Interviewer: The target is a bacterial SCP-2 sterol transfer family protein: MGKYITNIDQLYKGISGMFGSADQVPEVKQKILNTGLVLELHYLNPEGKIVIDASSGEQIKVYTGEWPDSVNPKVKMEMDSDIAHLYWLGKVNFMMATLKKDIRTVGNLGEVLKLVPVLGPLFGLYINFLKNNGMGDLVV

The starting nanobody, numbered sequentially along its chain, is: QVQLVESGGGLVQPRGSLRLSCAASGFTIEYAMMSWYRQAPGKEREMVSTILVANGETNYSDSVKGRFTISRDNAKNTVYLHMNSLKPEDTAVYYCNARTDKGEPWGQGTQVTVSS

Computed backbone of the complex, before any changes:
């Protein structure tokens, strides 16, 4: 349904792969863990859900589709799958996307706004994962 | 509960300057996105400037780049719009807006009039 993301598994793999590589940027990984944030991402066109759980303090856990009842997201965000994809390619300014309502947040937006400034180093990890895992055509 | 109060508007001659203030209450601006919008008669409200307060990142509309500066003072829970080189086209009601976990309040606006 999207221009770039036509199967939600593409986004699931890319985002899981990016966070799975976070040991390559340990300072950024630690800043994310320090937030303790549990964030639910609801994607549209195609539809899917990811939860990023930084609450353990040791690992960033990524759930795709479903998650255990013990995982309780405190903030929920909604956006088109293409917007999420373009964001991790470094092509979407979060502040402007929020103003245009391309990215919509329910819950504690303040916690999300603390996190966004530290995410930039992950863009390279996302791009590299796509290239190295047969999804290089998605790098636009 | 959550409120934004603008001040600092007025009548100014072309190429003059003004500083607008937006004082926030009921939430801390530190974790907010704070914006200035303006609306001229017969026109749609348009974004002028925005600041992500936590890290100080700013954005400006093309029509005000180089002339207007948004800034913040976390201790006073206030954002400012410094307007320089004012033109008659800048005449509008200026509104402060915040995006926060407690809502998206708007101020009541402050009139800026740049005479010819």
């Amino acid at each position: 349904m999207g221009k770039y993301i036509t199967n939600i598994d593409q986004l699931y793999k890319g985002i899981s792969g990016m966070f799975g590589s976070a040991d390559q940027v340990p300072e950024v990984k630690q800043k994310i863990l320090n937030t303790g944030l549990v964030l639910e991402l609801h994607y549209l066109n195609p539809e899917g859900k990811i939860v990023i759980d930084a609450s353990s303090g040791e690992q960033i856990k990524v759930y795709t589709g479903e998650w255990p009842d013990s995982v309780n997201p405190k903030v929920k965000m909604e956006m088109d799958s293409d917007i999420a994809h373009l964001y991790w390619l470094g092509k979407v300014n979060f502040m402007m996307a929020t103003l245009k309502k391309d990215i919509r947040t329910v819950g504690n937006l303040g916690e999300v706004l603390k996190l966004v400034p530290v995410l930039g180093p992950l863009f390279g990890l996302y791009i590299n994962f796509l290239k190295n895992n047969g999804m290089g055509d998605l790098v636009v | 509960q959550v409120q934004l109060v603008e001040s600092g508007g007025g009548l100014v001659q072309p190429r003059g300057s003004l500083r607008l203030s937006c004082a926030a209450s009921g939430f801390t601006i530190e974790y907010a996105m704070m914006s200035w919008y303006r609306q001229a008669p017969g026109k749609e409200r348009e974004m002028v400037s925005t600041i992500l307060v936590a890290n100080g990142e700013t954005n400006y509309s093309d029509s005000v780049k180089g002339r207007f500066t948004i800034s913040r003072d976390n201790a006073k829970n206030t954002v400012y719009l410094h307007m320089n080189s004012l033109k008659p086209e800048d005449t509008a009601v200026y509104y402060c807006n915040a995006r926060t976990d407690k809502g998206e309040p708007w101020g009541q606006g402050t009139q800026v009039t740049v005479s010819s």

Designer: Every structure and outcome here reflects a computed view of the interface, not a lab measurement.

Interviewer: Is binding impaired by T100K?

Designer: Yes, it's predicted to be impaired. The binder's Thr100, in CDR3, has no consistent target contact, and with lysine the nanobody can't be placed reliably. The contacts don't explain why. The starting design remains the current lead.

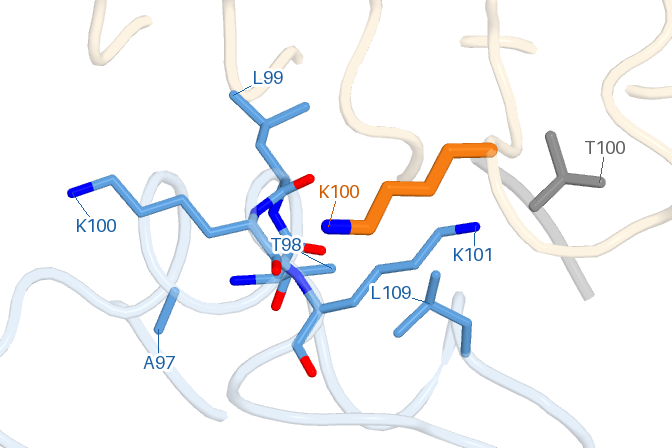
T100K overlaid on the earlier pose near target Leu99, Lys101 and Leu109, with the old side chain gray, the new orange and target residues blue. Each close-up shows one of several predicted models, with close polar atoms joined by dashes; the discussion ignores those that don't recur across predictions.

Interviewer: Briefly: Y31H with T50V, and binding?

Designer: Predicted to improve, so both carry forward. In CDR1, histidine rests against target Lys114 as tyrosine did. In CDR2, valine keeps threonine's contacts with target Met95 and Leu99, and binder Leu52 now meets that methionine too. Replacing a hydroxyl with a methyl plausibly suits this greasy patch, though neither mutation is tested alone.

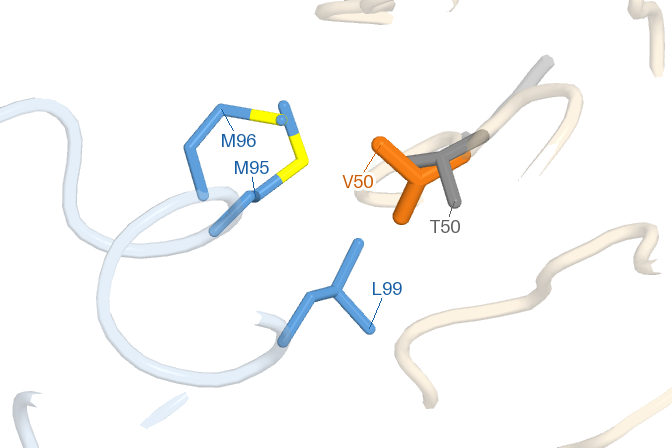
T50V beside target Met95, Met96 and Leu99.

Interviewer: Is the candidate with V50F and L52F worse at binding than the current lead?

Designer: Yes, far worse in the prediction. Binder Val50 lies against target Met95 and Leu99, and binder Leu52 against target Met95, Leu113 and Pro117. With two phenylalanines, no dependable arrangement emerges, perhaps because the rings overcrowd the patch.

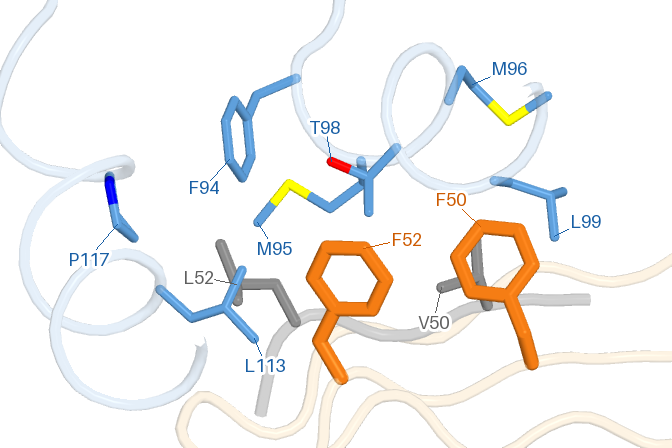
V50F and L52F with target Met95, Leu99, Leu113 and Pro117.

Interviewer: Should A54Q be considered a gain-of-binding mutation?

Designer: No, it's predicted to be neutral. Glutamine reaches from CDR2 to target Pro117, where alanine had no lasting contact, but the extra touch apparently adds little. Alanine stays.

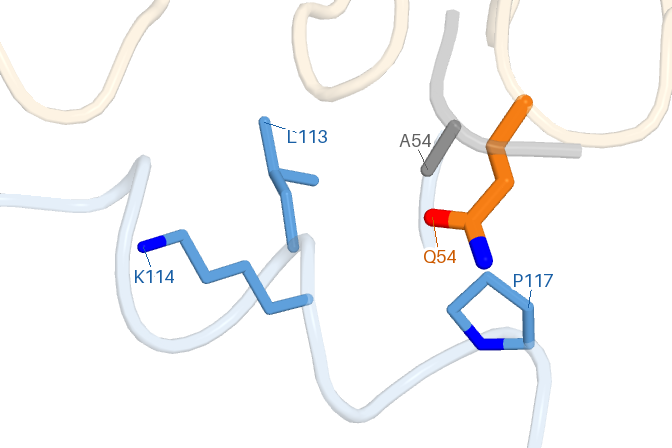
A54Q near target Leu113, Lys114 and Pro117.

Interviewer: Do T58V and N59D disrupt the binder's association with the target?

Designer: No, modelled association is essentially unaffected. Binder position 58 only grazes target Met95 either way, and aspartate at 59 leans on target Met96 as asparagine did. Binder Met33 loses contact with target Thr98. Neither mutation is kept.

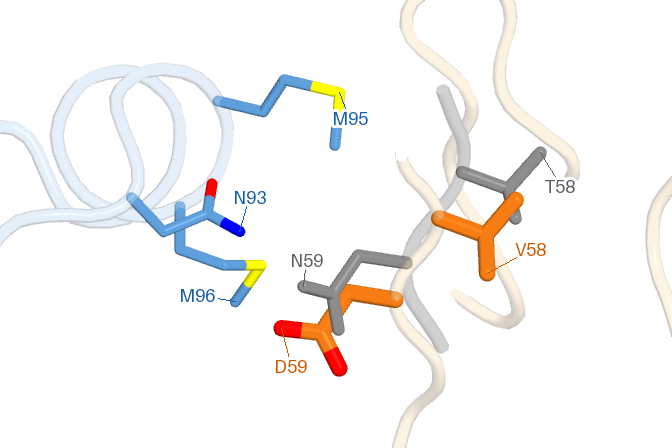
T58V and N59D beside target Asn93, Met95 and Met96.

Interviewer: What's the verdict on M33I with S35V?

Designer: Favourable: predicted binding improves greatly, making this the current lead. In CDR1, isoleucine keeps methionine's contacts with target Met95, Thr98 and Leu113 but gives up Leu99. Valine at 35 now covers that leucine, which serine hardly reached, so the branched pair may fit the hydrophobic surface better. Binder Arg99 shifts from target Leu109 to Leu99, binder Glu104 gains a salt bridge with target Lys101, and binder Met47 leaves target Met96. The credit belongs to the pair.

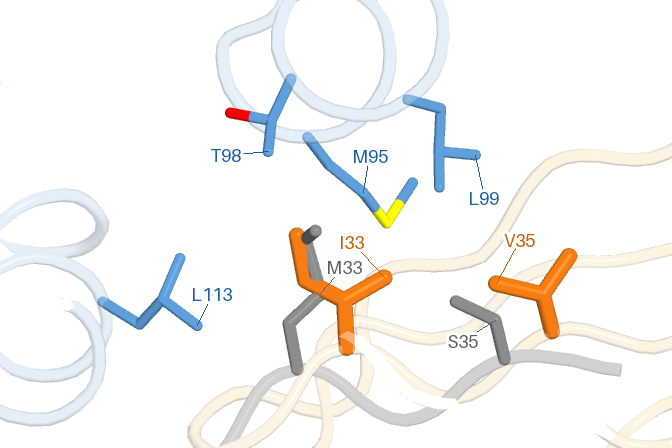
M33I and S35V with target Met95, Thr98, Leu99 and Leu113.

Interviewer: Is binding impaired by L52I with R99W?

Designer: Yes, severely, as modelled. Isoleucine keeps leucine's contacts with target Met95 and Leu113. Binder Arg99 sits on target Leu99, near the like-charged Lys101; tryptophan removes that repulsion and touches both, plus target Thr98. But binder Glu104 loses its salt bridge, and binder His31 leaves target Lys114. Those losses may outweigh the added packing.

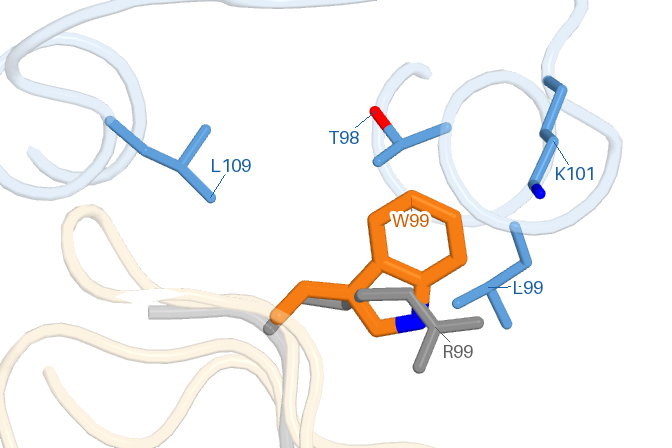
R99W beside target Thr98, Leu99 and Lys101.

Interviewer: Briefly: A32V with L52F, and binding?

Designer: Predicted to weaken. Binder position 32 only brushes target Leu113 either way. Phenylalanine adds target Val116 and Pro117 to leucine's contacts, but binder Ile33, Asn55 and Arg99 lose their packing against target Thr98, Pro117 and Leu99, respectively. The ring may gain its reach at their expense.

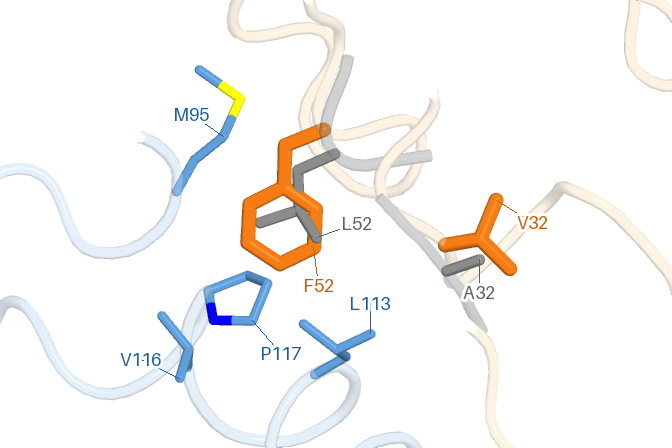
A32V and L52F with target Met95, Leu113, Val116 and Pro117.

Interviewer: Is the candidate with L52R and R99K worse at binding than the current lead?

Designer: Yes, it's predicted to be much worse, with no trustworthy placement. Lysine preserves the charge beside target Leu99, whereas arginine brings a new one where leucine met target Met95 and Leu113. That seems the harsher change, but this candidate can't separate them.

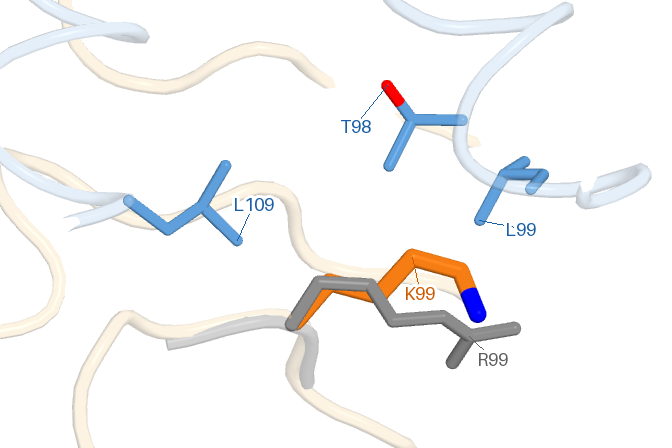
R99K overlaid on the earlier pose near target Thr98, Leu99 and Leu109.

Interviewer: Should L52R alone be considered a gain-of-binding mutation?

Designer: No, predicted binding falls sharply, and again the pose is uncertain. This mutation is damaging by itself, probably because a long, charged side chain is costly to bury against target Met95 and Leu113.

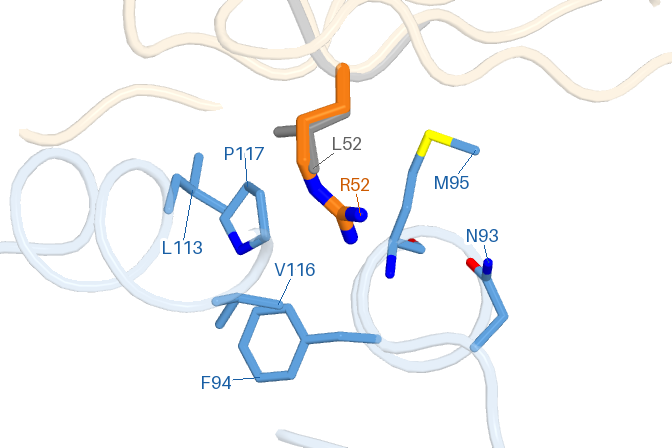
L52R overlaid on the earlier pose near target Met95, Leu113 and Pro117.

Interviewer: Do E57S and D101E disrupt association?

Designer: Yes, computed association weakens. Binder Glu57, in CDR2, hydrogen-bonds to target Asn93 and lies along Met95; the shorter serine loses the bond and most of that contact. In CDR3, Asp101 rests on target Asn108, while glutamate merely skims Asn108, Leu109 and Gly110. Either loss could matter, and binder Met47 regaining target Met96 doesn't compensate.

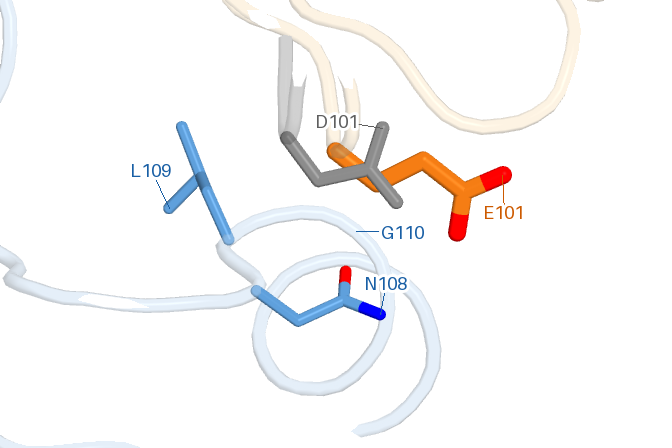
D101E beside target Asn108, Leu109 and Gly110.

Interviewer: What's the verdict on T100K in the current lead?

Designer: Neutral. Predicted binding is about unchanged, and threonine stays. Both side chains scarcely reach target Leu109. The same mutation hurt the starting design, so its effect seems to depend on the surrounding interface.

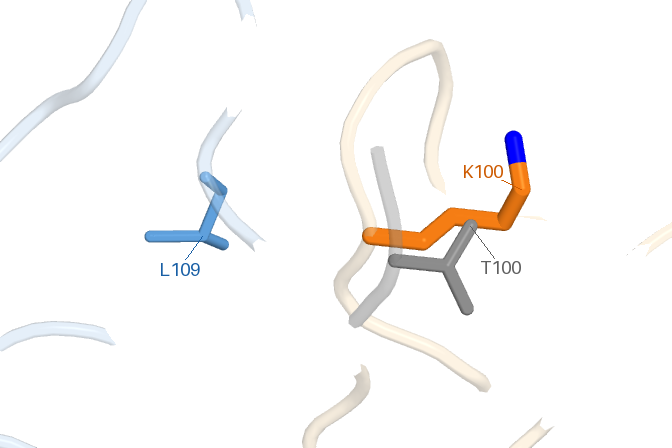
T100K near target Leu109.

Interviewer: Is binding impaired by L52S?

Designer: Not at all; it's predicted to be enhanced, and this becomes the current lead. Serine keeps leucine's contact with target Met95 but releases Leu113, whose backbone now hydrogen-bonds to binder Asn55. A smaller residue may let CDR2 settle closer. The gain comes despite binder His31 leaving target Lys114 and binder Asp101 leaving target Asn108.

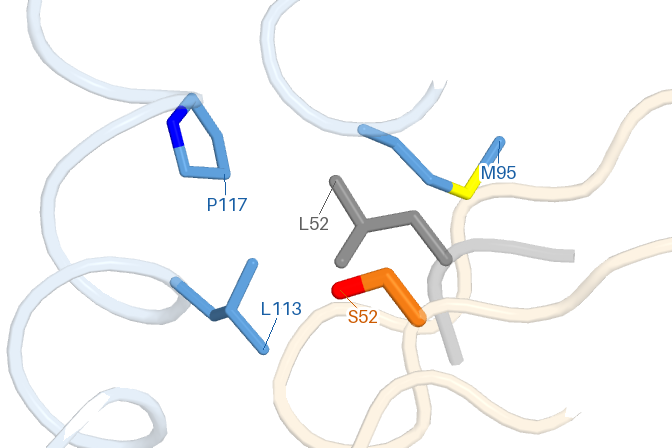
L52S with target Met95, Leu113 and Pro117.

Interviewer: Briefly: I33Y with D101E, and binding?

Designer: Heavily impaired in the prediction, with no convincing pose. Binder Ile33 nestles among target Met95, Thr98, Leu109 and Leu113, while binder Asp101 now just grazes target Gly107. Crowding by tyrosine is the likelier cause, though it isn't isolated.

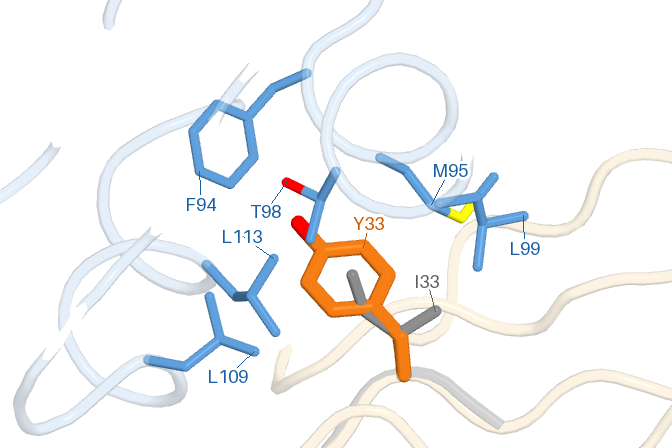
I33Y overlaid on the earlier pose among target Met95, Thr98, Leu109 and Leu113.

Interviewer: Is the I51T candidate worse at binding than the current lead?

Designer: No, they're predicted to be comparable. Either residue at this CDR2 position makes only glancing contact with target Met95, which may be why added polarity matters little. Isoleucine stays.

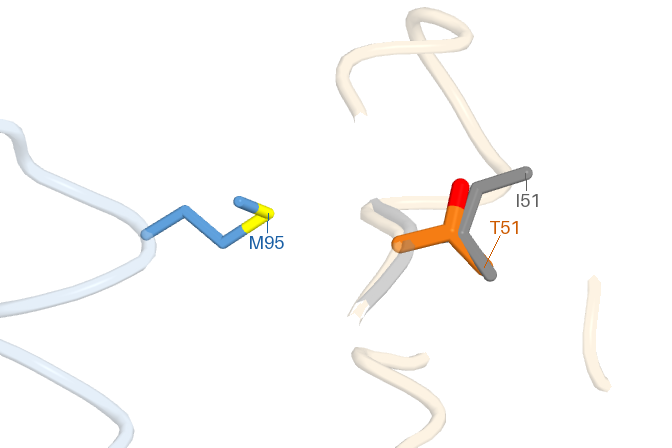
I51T near target Met95.

Interviewer: Should T58N with N59P be considered a gain-of-binding candidate?

Designer: No, it's expected to lose binding. Binder position 58 still only skirts target Met95, while proline adds that methionine to asparagine's contact with target Met96. Binder Met47, Val53 and Ala54 gain packing too. However, binder Asn55 and Glu57 lose their hydrogen bonds, and Glu57 leaves target Met95. Proline's rigid backbone may reshape CDR2, trading polar anchors for less useful contacts.

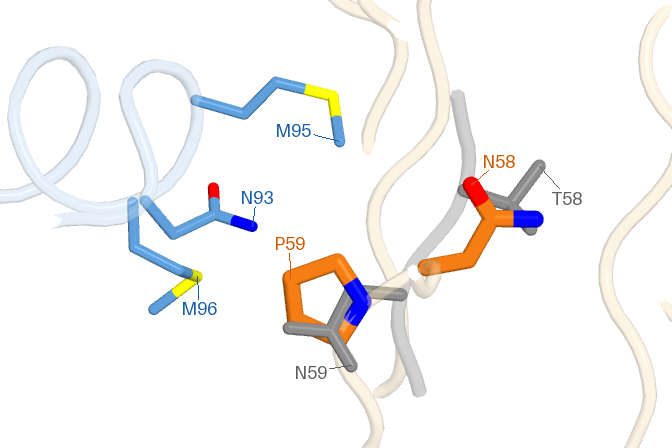
T58N and N59P beside target Asn93, Met95 and Met96.

Interviewer: Do A32S and R99N disrupt association?

Designer: No, predicted association is about the same. Serine, like alanine, hardly meets target Leu113. In the current lead, binder Arg99 lies against target Leu99 and hydrogen-bonds to its backbone and that of Thr98. Asparagine bonds to target Lys101 instead, possibly an even exchange. Neither mutation is kept.

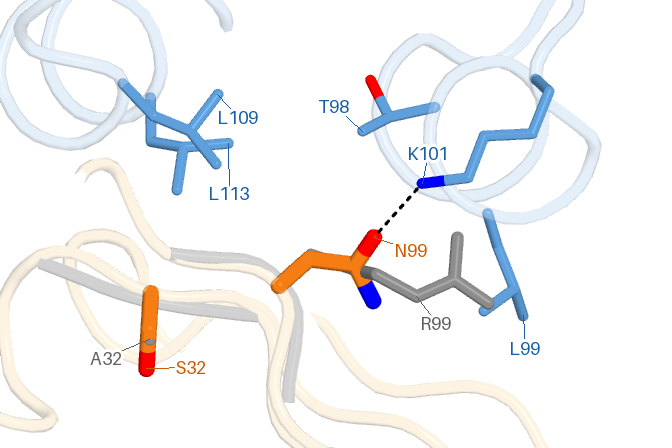
A32S and R99N with target Thr98, Leu99, Lys101 and Leu113.

Interviewer: Which design comes out best overall?

Designer: The one carrying Y31H, M33I, S35V, T50V and L52S. Its interface is confidently modelled, and its predicted binding is far better than the starting design's. Its sequence is: QVQLVESGGGLVQPRGSLRLSCAASGFTIEHAIMVWYRQAPGKEREMVSVISVANGETNYSDSVKGRFTISRDNAKNTVYLHMNSLKPEDTAVYYCNARTDKGEPWGQGTQVTVSS

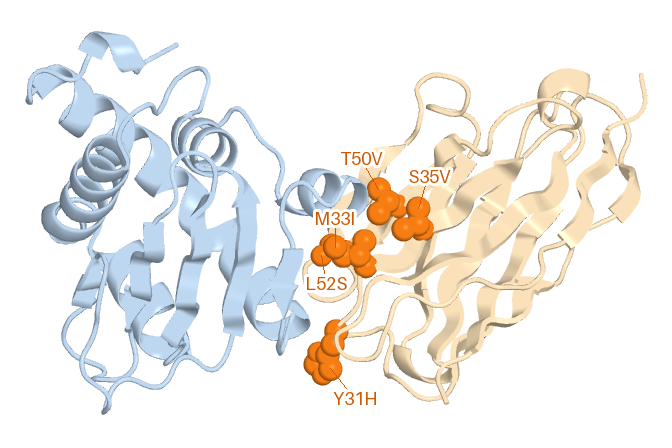
The final complex, with the target pale blue, the binder pale orange and side chains that differ from the start as orange spheres.

Interviewer: What does this target want from a binder?

Designer: The predictions favour compact, branched hydrophobic residues, the binder's Ile33, Val35 and Val50, over the target's helical patch of Met95, Thr98, Leu99, Leu109 and Leu113, with a small serine at binder position 52. Around that core they favour polar anchors: binder Asn55 to the backbone of target Leu113, binder Glu57 to target Asn93, and binder Glu104 to target Lys101. Binder position 99 appears to accept a hydrogen-bonding arginine or asparagine, and the changes at 51, 54 and 100 offer no gain.

They disfavour arginine at binder position 52. Candidates with aromatic rings at 33, 50, 52 or 99, proline at 59, serine at 57 or glutamate at 101 also fare worse, although that evidence comes from paired mutations. Overall, they favour a close fit that preserves the polar anchors over extra contact from bulkier side chains.